Student: The target is the DUF2325 domain-containing protein from Sandaracinus amylolyticus: MRLALIGGISRSADTYRKLAGDMGHALEVHDGEVGGRGSVGLRSVIARADVVLVLTDVNSHGAVGIARREAREAGKPAVLLRRCGLARLRALLETL

The starting nanobody, numbered sequentially along its chain, is: EVQLVESGGGVVQPGGSLRLSCVASRITLANRVVAWYRQTPGNQRDWLATILRFDITVYADSVKGRFTVSRDNAKNTVYLQMNSLRPEDTALYYCRDMLDNYWGQGTLVTVSS

Predicted structure:
């Protein structure tokens, strides 16, 4: 599946992409910022995804709300993740 | 040809319950990610709930706590149990196979007093 991870820190993004790729998925990472052209980028990432993963502990309340609304408007499942390290991401990916 | 067929829609009072079924032919749903959607006239289809492999479930906020998705592998069927129905739940309800992007034709749910 194609996945969108919203709120991933860019330093960790390659590690998350590799984990998803090793399990047969394609992961796009977006930092969750919606100012300026950020909302256009967020909508595009969500539109390409089959499932949207929203990190709730690294995004502001407003950013989480926007990501969830954009996923809903695009008709995409949105999974909220707290304290998402590699182990929790691996466990979720096993269900896809 | 692969078919998904929704059933169980109907007219129900606010506060009532319905169980929708999604039956598949020519594919096996047991290992598939299956989602429920609904659509009102003039609007895009809204995602409601998804059942993942190993029967893990995810819900949209609008239905969390009221709707439950489940699977019966012996009947090759996925269910949507809808409780505490509200007039705004009136819609055409679809199931979708997320792997190969198959859709059913929908079942109509009307919630009115």
């Amino acid at each position: 599946m194609r996945l969108a991870l919203i709120g991933g820190i860019s330093r960790s993004a390659d590690t998350y992409r590799k984990l998803a790729g090793d399990m047969g998925h394609a992961l796009e990472v977006h930092d969750g910022e919606v100012g300026g052209r950020g909302s256009v980028g967020l909508r595009s990432v969500i539109a390409r995804a089959d499932v949207v993963l929203v990190l709730t502990d690294v995004n502001s309340h407003g950013a989480v709300g926007i990501a969830r609304r954009e996923a809903r408007e695009a008709g995409k499942p949105a999974v909220l993740l707290r304290r998402c390290g590699l182990a929790r991401l691996r466990a979720l990916l096993e269900t896809l | 040809e692969v078919q998904l067929v929704e059933s169980g829609g109907g007219v129900v009072q606010p506060g009532g319950s319905l169980r929708l079924s999604c039956v598949a032919s020519r594919i096996t749903l047991a290992n598939r990610v299956v989602a429920w959607y609904r659509q009102t006239p003039g609007n895009q289809r809204d995602w409601l709930a998804t059942i993942l492999r190993f029967d893990i479930t995810v819900y949209a906020d609008s239905v969390k706590g009221r709707f439950t998705v489940s699977r019966d592998n012996a009947k090759n069927t996925v269910y949507l149990q809808m409780n505490s129905l509200r007039p705004e739940d009136t819609a055409l309800y679809y199931c979708r196979d997320m792997l190969d992007n198959y859709w059913g034709q929908g079942t109509l749910v009307t919630v009115s007093s």

Tutor: Every structure and binding outcome here comes from computational prediction, not measurement.

Student: Would L99S in the nanobody's CDR3 help or hurt the predicted interaction?

Tutor: Help, and this candidate becomes the current lead. The leucine has no stable contact with the target, while the serine just grazes target M1. Elsewhere, binder Y37 loses its hydrogen bond to target G75, and binder L52 and R53 lose contacts with target L96. These changes don't explain the gain.

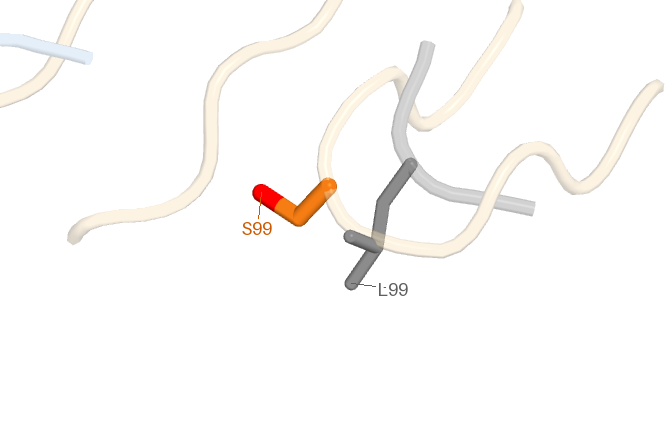
L99S is shown with no target residue near enough to draw; close-ups use gray for old side chains, orange for new ones and blue for the target. Only one of the repeated predictions is pictured each time, with dashes for its possible hydrogen bonds; some don't hold up in repeat predictions, and the text doesn't count them.

Student: Is binding predicted to be tighter or looser after R53P in CDR2?

Tutor: Much looser, so R53 stays. The arginine lies against target T95, shares a backbone-to-backbone hydrogen bond with it, and also bonds to the backbone of target E94. With proline, no reliable binding arrangement emerges. Proline restricts the backbone and lacks an amide hydrogen, which probably suits this close pairing poorly.

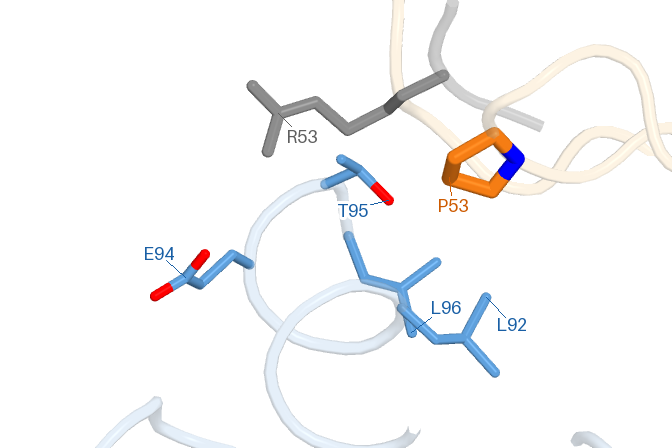
R53P is shown with target L92, E94, T95 and L96.

Student: What is the predicted effect of T28S in CDR1?

Tutor: Negligible. Neither threonine nor serine holds a contact with the target, so the missing methyl group seems to matter little. The current lead keeps T28.

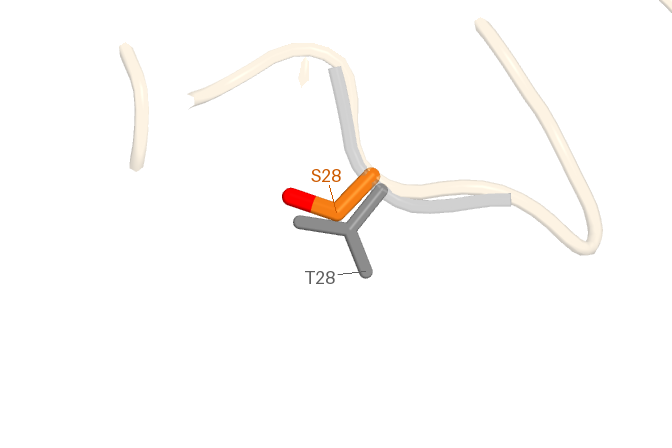
T28S is shown with no target residue close enough to draw.

Student: Would F54R with I56V, both in CDR2, help or hurt?

Tutor: They are predicted to help, and both enter the current lead. F54 rests against target T95, whereas R54 forms a salt bridge with E94 on the same helix. The smaller V56 maintains the isoleucine's contact with T95. Binder Y37 and L52 regain their lost contacts, though binder R96 loses a salt bridge to target D50. Pairing opposite charges is a plausible benefit, but neither mutation is tested alone.

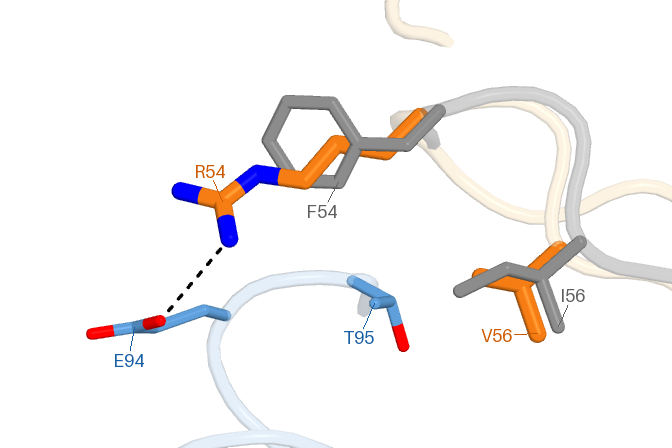
F54R and I56V are shown with target E94 and T95.

Student: Tighter or looser after T50I in the binder's CDR2?

Tutor: Tighter in the model, so I50 is carried forward. Threonine only brushes target P77, while isoleucine settles against it. A nonpolar side chain probably suits that proline ring better than one bearing a hydroxyl. The gain comes even though binder Y37 again loses its bond to target G75.

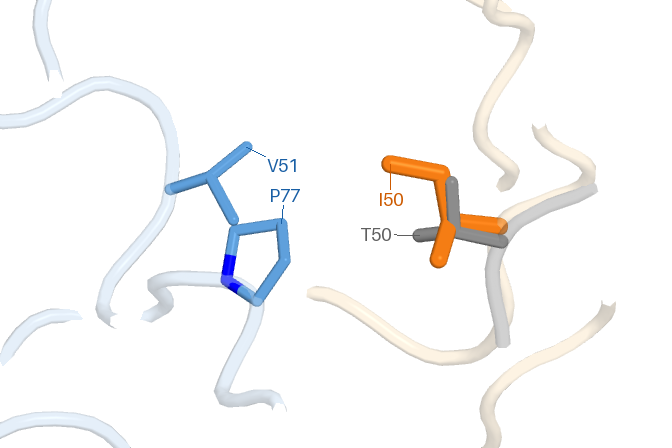
T50I is shown with target V51 and P77.

Student: How would you sum up L52F with R54F, both in CDR2?

Tutor: A predicted decline, so neither is kept. F52 preserves the leucine's contacts with target T95 and L96 and also reaches V79. F54 lies against T95 but gives up the salt bridge to E94. Losing that charge pair may outweigh the added contact, or the ring at 52 may fit awkwardly.

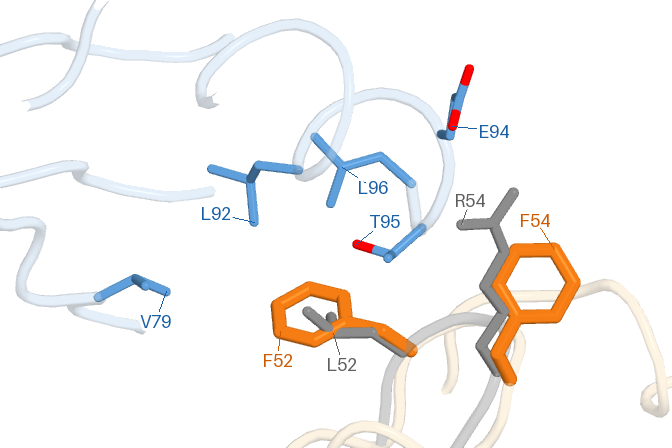
L52F and R54F are shown with target V79, L92, E94, T95 and L96.

Student: Would V33E, R53L and M98Y, one in each CDR, help or hurt?

Tutor: They hurt badly in the prediction, and the current lead stands. In the lead, V33 sits against target M1 and L96, R53 pairs with the T95 backbone, and M98 touches target D50. The candidate finds no dependable placement. A charge beside those greasy M1 and L96 side chains could be costly, but any of the mutations may be responsible.

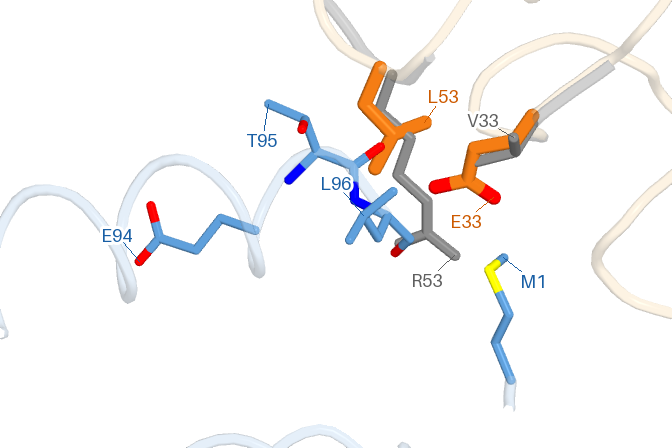
V33E and R53L are shown with target M1, E94, T95 and L96, with the variant laid onto the earlier design's pose.

Student: Tighter or looser with I50V and V58S in CDR2?

Tutor: Neither, really, by prediction, so the current lead is unchanged. V50 still rests on target P77. S58 keeps the valine's contact with target V79 and adds a hydrogen bond to the A78 backbone, while binder Y37 regains its bond to target G75. Both substitutions may be tolerated, or a gain may cancel a loss.

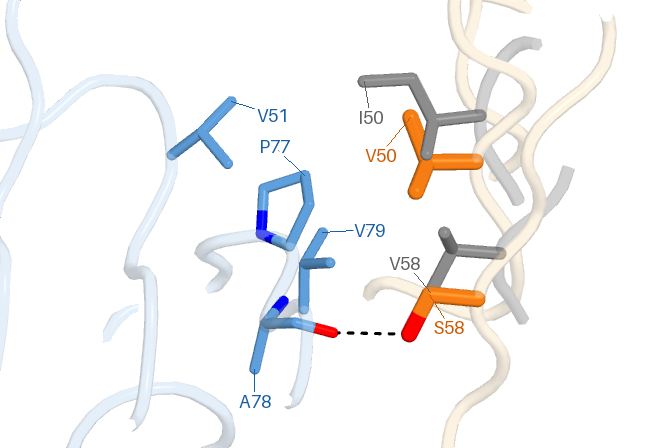
I50V and V58S are shown with target V51, P77, A78 and V79.

Student: What is the verdict on L52P with R53T in CDR2?

Tutor: A steep predicted decline, and both are dropped. L52 normally lies against target T95 and L96, with R53 bonded to the T95 backbone. After the mutations, the model cannot place the binder with confidence. Changing both neighbors may reshape the segment that meets the end of the target's helix.

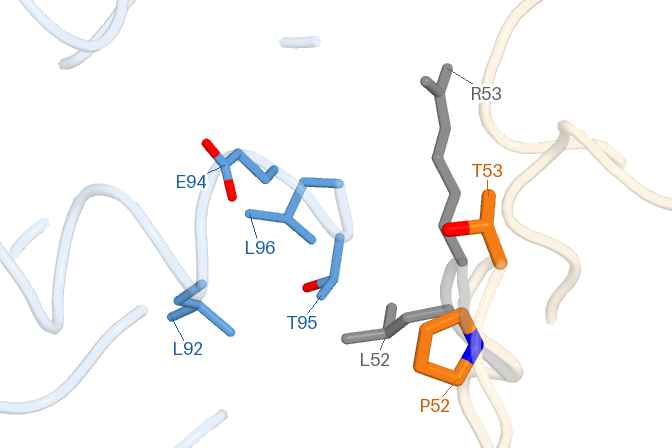
L52P and R53T are shown with target L92, E94, T95 and L96, with the variant laid onto the earlier design's pose.

Student: Would V33N, R53F and R96D, spread across the binder's CDRs, help or hurt?

Tutor: They are expected to hurt greatly, and none is kept. No trustworthy complex emerges. The mutations put a polar group beside target M1 and L96, replace the arginine at target T95, and reverse the charge of binder R96, which forms a salt bridge with target D50 in the current lead. Repulsion between aspartates is plausible, but the causes can't be separated.

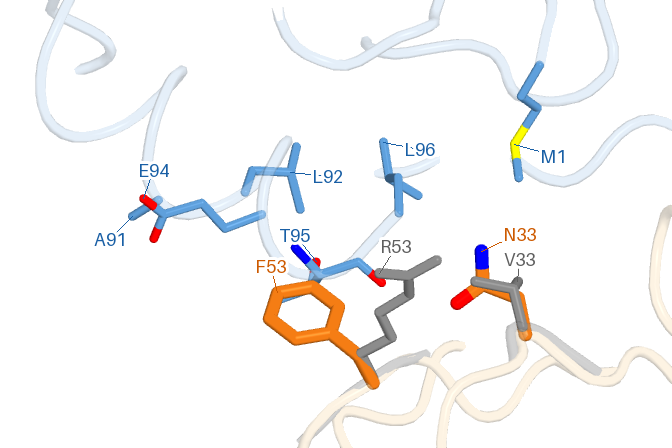
V33N and R53F are shown with target M1, A91, L92, E94, T95 and L96, with the variant laid onto the earlier design's pose.

Student: Tighter or looser after L52I with R53P in CDR2?

Tutor: Far looser, as modelled, so the current lead holds. The original pair contacts target T95 and L96, while the new pair gives no reliable arrangement. R53P alone does similar damage, so this says little about isoleucine at 52.

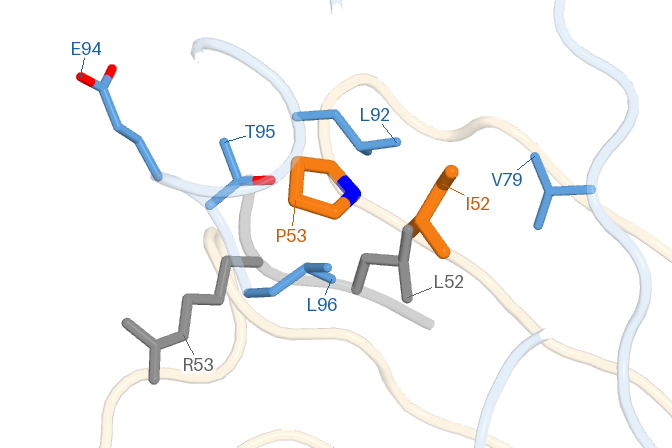
L52I and R53P are shown with target V79, L92, E94, T95 and L96.

Student: Briefly, what follows from V33N in CDR1 with R54Q in CDR2?

Tutor: A large predicted decline, and neither is adopted. N33 keeps the valine's contact with target L96 but loses M1. Neutral Q54 only skims target E94 and T95, without the salt bridge. Binder R53 gains contact with L96, which apparently cannot make up for weakening both a nonpolar contact and a charge pair. Which loss matters more is unclear.

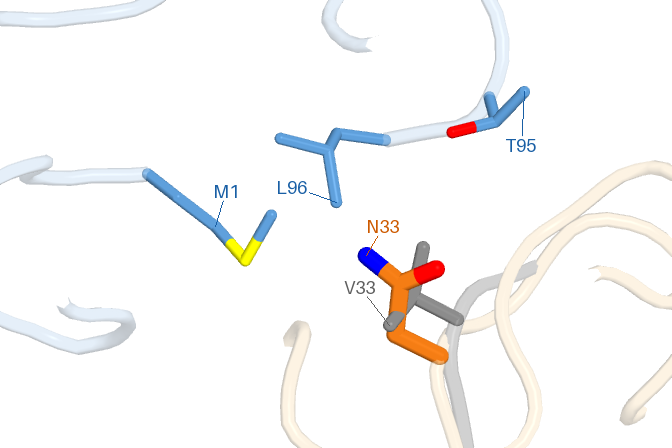
V33N is shown with target M1, T95 and L96.

Student: Would L52S alone, in CDR2, help or hurt?

Tutor: It hurts considerably in the prediction, so L52 stays. Serine still meets target T95 but no longer reaches L96, although binder R53 picks up contact there. Position 52 probably needs enough nonpolar bulk to cover the target's terminal leucine.

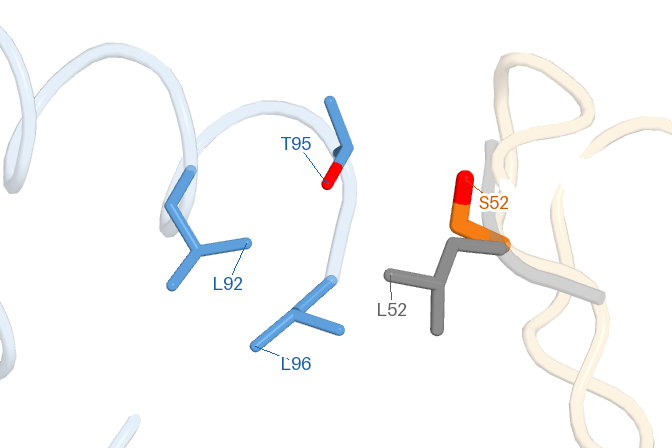
L52S is shown with target L92, T95 and L96.

Student: Tighter or looser with R53G in CDR2?

Tutor: Much looser, the model suggests, and R53 is retained. Glycine makes only glancing contact with target T95, and the backbone hydrogen bond disappears. The binder shifts, L52 leaves T95, and R54 loses its salt bridge to target E94. Glycine could in principle make the same backbone bond, so the arginine probably helps hold this segment in place.

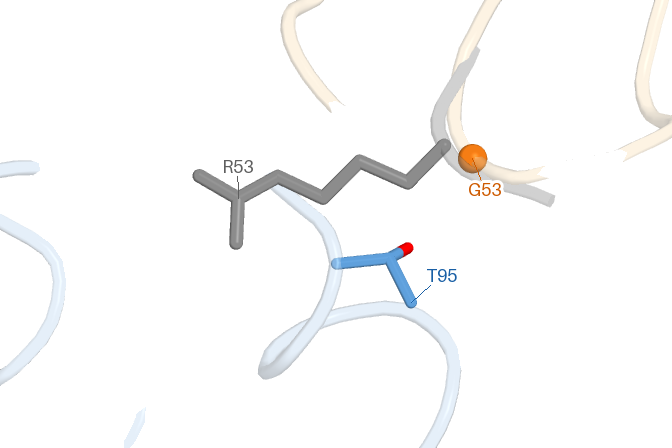
R53G is shown with target T95, with the old binder laid onto the new pose.

Student: What does V58I in CDR2 do to predicted binding?

Tutor: Decline, so the current lead keeps valine. Both side chains lie against V79 on a target strand, and the extra carbon finds no new partner. Binder Q44 even gains a hydrogen bond to the backbone of target A74, so the contacts leave the loss unexplained.

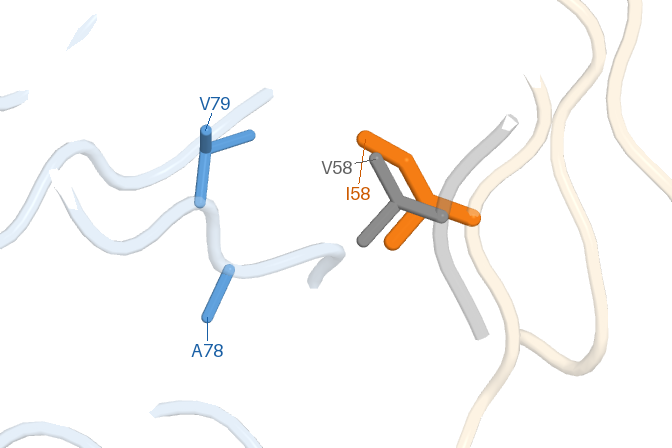
V58I is shown with target A78 and V79.

Student: Would I50T, R54G and V58I together in CDR2 help or hurt?

Tutor: Hurt, according to the prediction, and none is carried forward. T50 loosens the contact with target P77, G54 gives up the E94 salt bridge, and I58 stays against V79. Binder W47 gains contact with target G75. Since V58I is unfavorable alone, the other mutations' share is uncertain, though T50 also fares worse than I50 in their direct comparison.

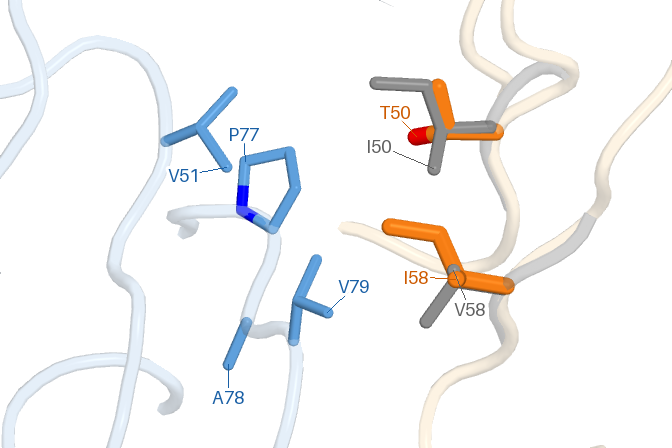
I50T and V58I are shown with target V51, P77, A78 and V79.

Student: Tighter or looser with N31T, V58F and M98I, one in each CDR?

Tutor: Tighter, by prediction, and this candidate becomes the current lead. Neither residue at 31 has a lasting target contact. F58 keeps the valine's contact with target V79 and extends to L92 on the helix. Position 98 trades methionine against target D50 for isoleucine against M1, and binder Y37 regains its bond to target G75. Both new side-chain contacts join nonpolar partners, but this candidate alone can't assign the credit.

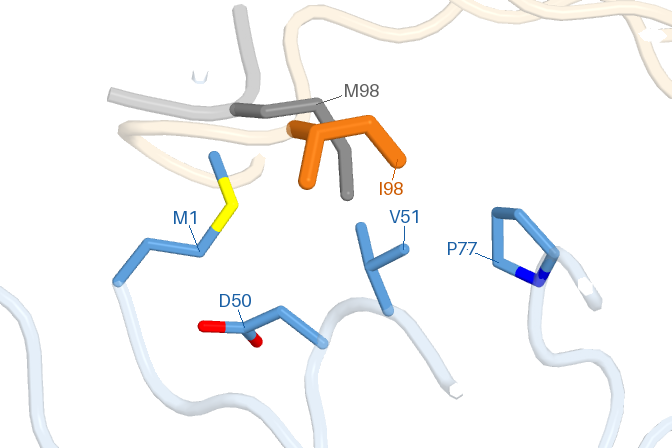
M98I is shown with target M1, D50, V51 and P77.

Student: What is the consequence of reversing the CDR2 mutation with F58V?

Tutor: A predicted decline, so F58 stays. Valine loses target L92 and only grazes A78 and V79. Binder I98 gains contact with target D50, while Y37 loses its bond to G75. This isolates a benefit from phenylalanine, probably because its ring spans the target's strand and helix.

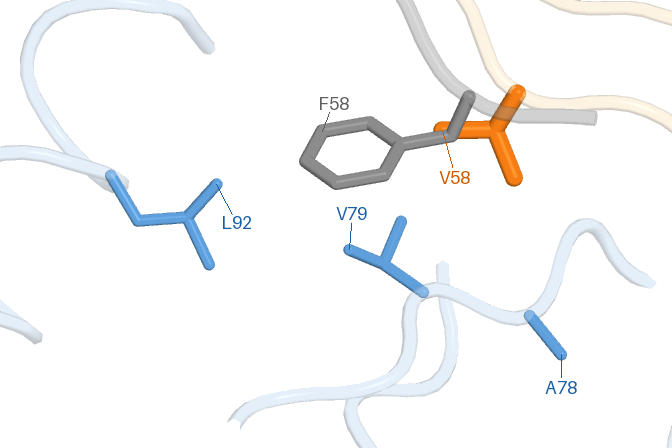
F58V is shown with target A78, V79 and L92.

Student: Would R54G with F58I in CDR2 help or hurt?

Tutor: They are predicted to hurt severely, and both are discarded. G54 loses the salt bridge to target E94, while I58 misses L92 and makes only light contact with A78 and V79. Binder W47 gains contact with target G75 and I98 with target D50, but Y37's hydrogen bond goes. Removing the charge pair and the ring together probably weakens both ends of CDR2's hold.

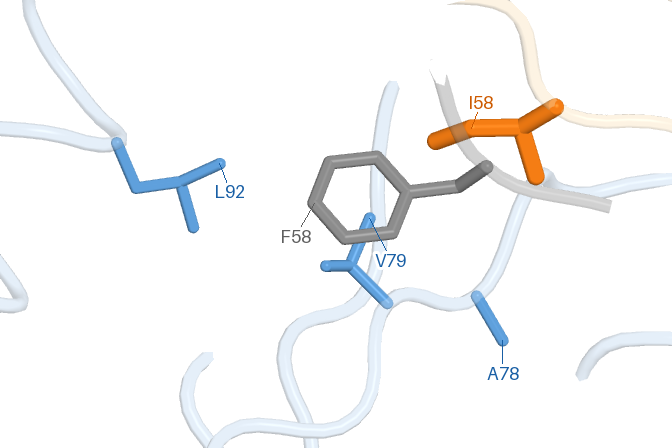
F58I is shown with target A78, V79 and L92.

Student: Which design comes out best overall?

Tutor: The one carrying N31T, T50I, F54R, I56V, V58F, M98I and L99S. Its interface is modelled with confidence, and its predicted binding is far better than the starting design's. Its sequence is: EVQLVESGGGVVQPGGSLRLSCVASRITLATRVVAWYRQTPGNQRDWLAIILRRDVTFYADSVKGRFTVSRDNAKNTVYLQMNSLRPEDTALYYCRDISDNYWGQGTLVTVSS

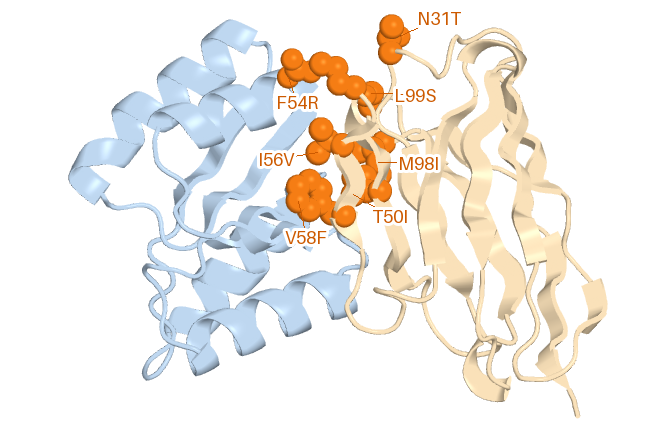
The whole final complex shows the target in pale blue, the binder in pale orange and side chains that differ from the start as orange spheres.

Student: What does this target want from a binder?

Tutor: The predictions favor a CDR2 fitted around the end of the target's last helix. That means leucine at binder position 52 against target T95 and L96, and arginine at 53 bonded to the backbone there. They also favor arginine at 54 facing target E94, though it is only ever changed alongside other positions. Valine at 56 suffices against T95.

Nearby, they favor a nonpolar residue at binder 50 against target P77 and phenylalanine at 58 reaching both V79 and L92. Binder V33 and I98 cover target M1, although neither is tested alone. In the framework, W47 lies against target P77 and A78, and D61 pairs with target R68, both unmutated throughout. Y37's bond to target G75 comes and goes without tracking the outcome.

The predictions argue against replacing R53, particularly with proline or glycine, shrinking L52 to serine, or swapping F58 for a smaller branched side chain. More tentatively, they disfavor polar residues at 33 and losing the positive charge at 54.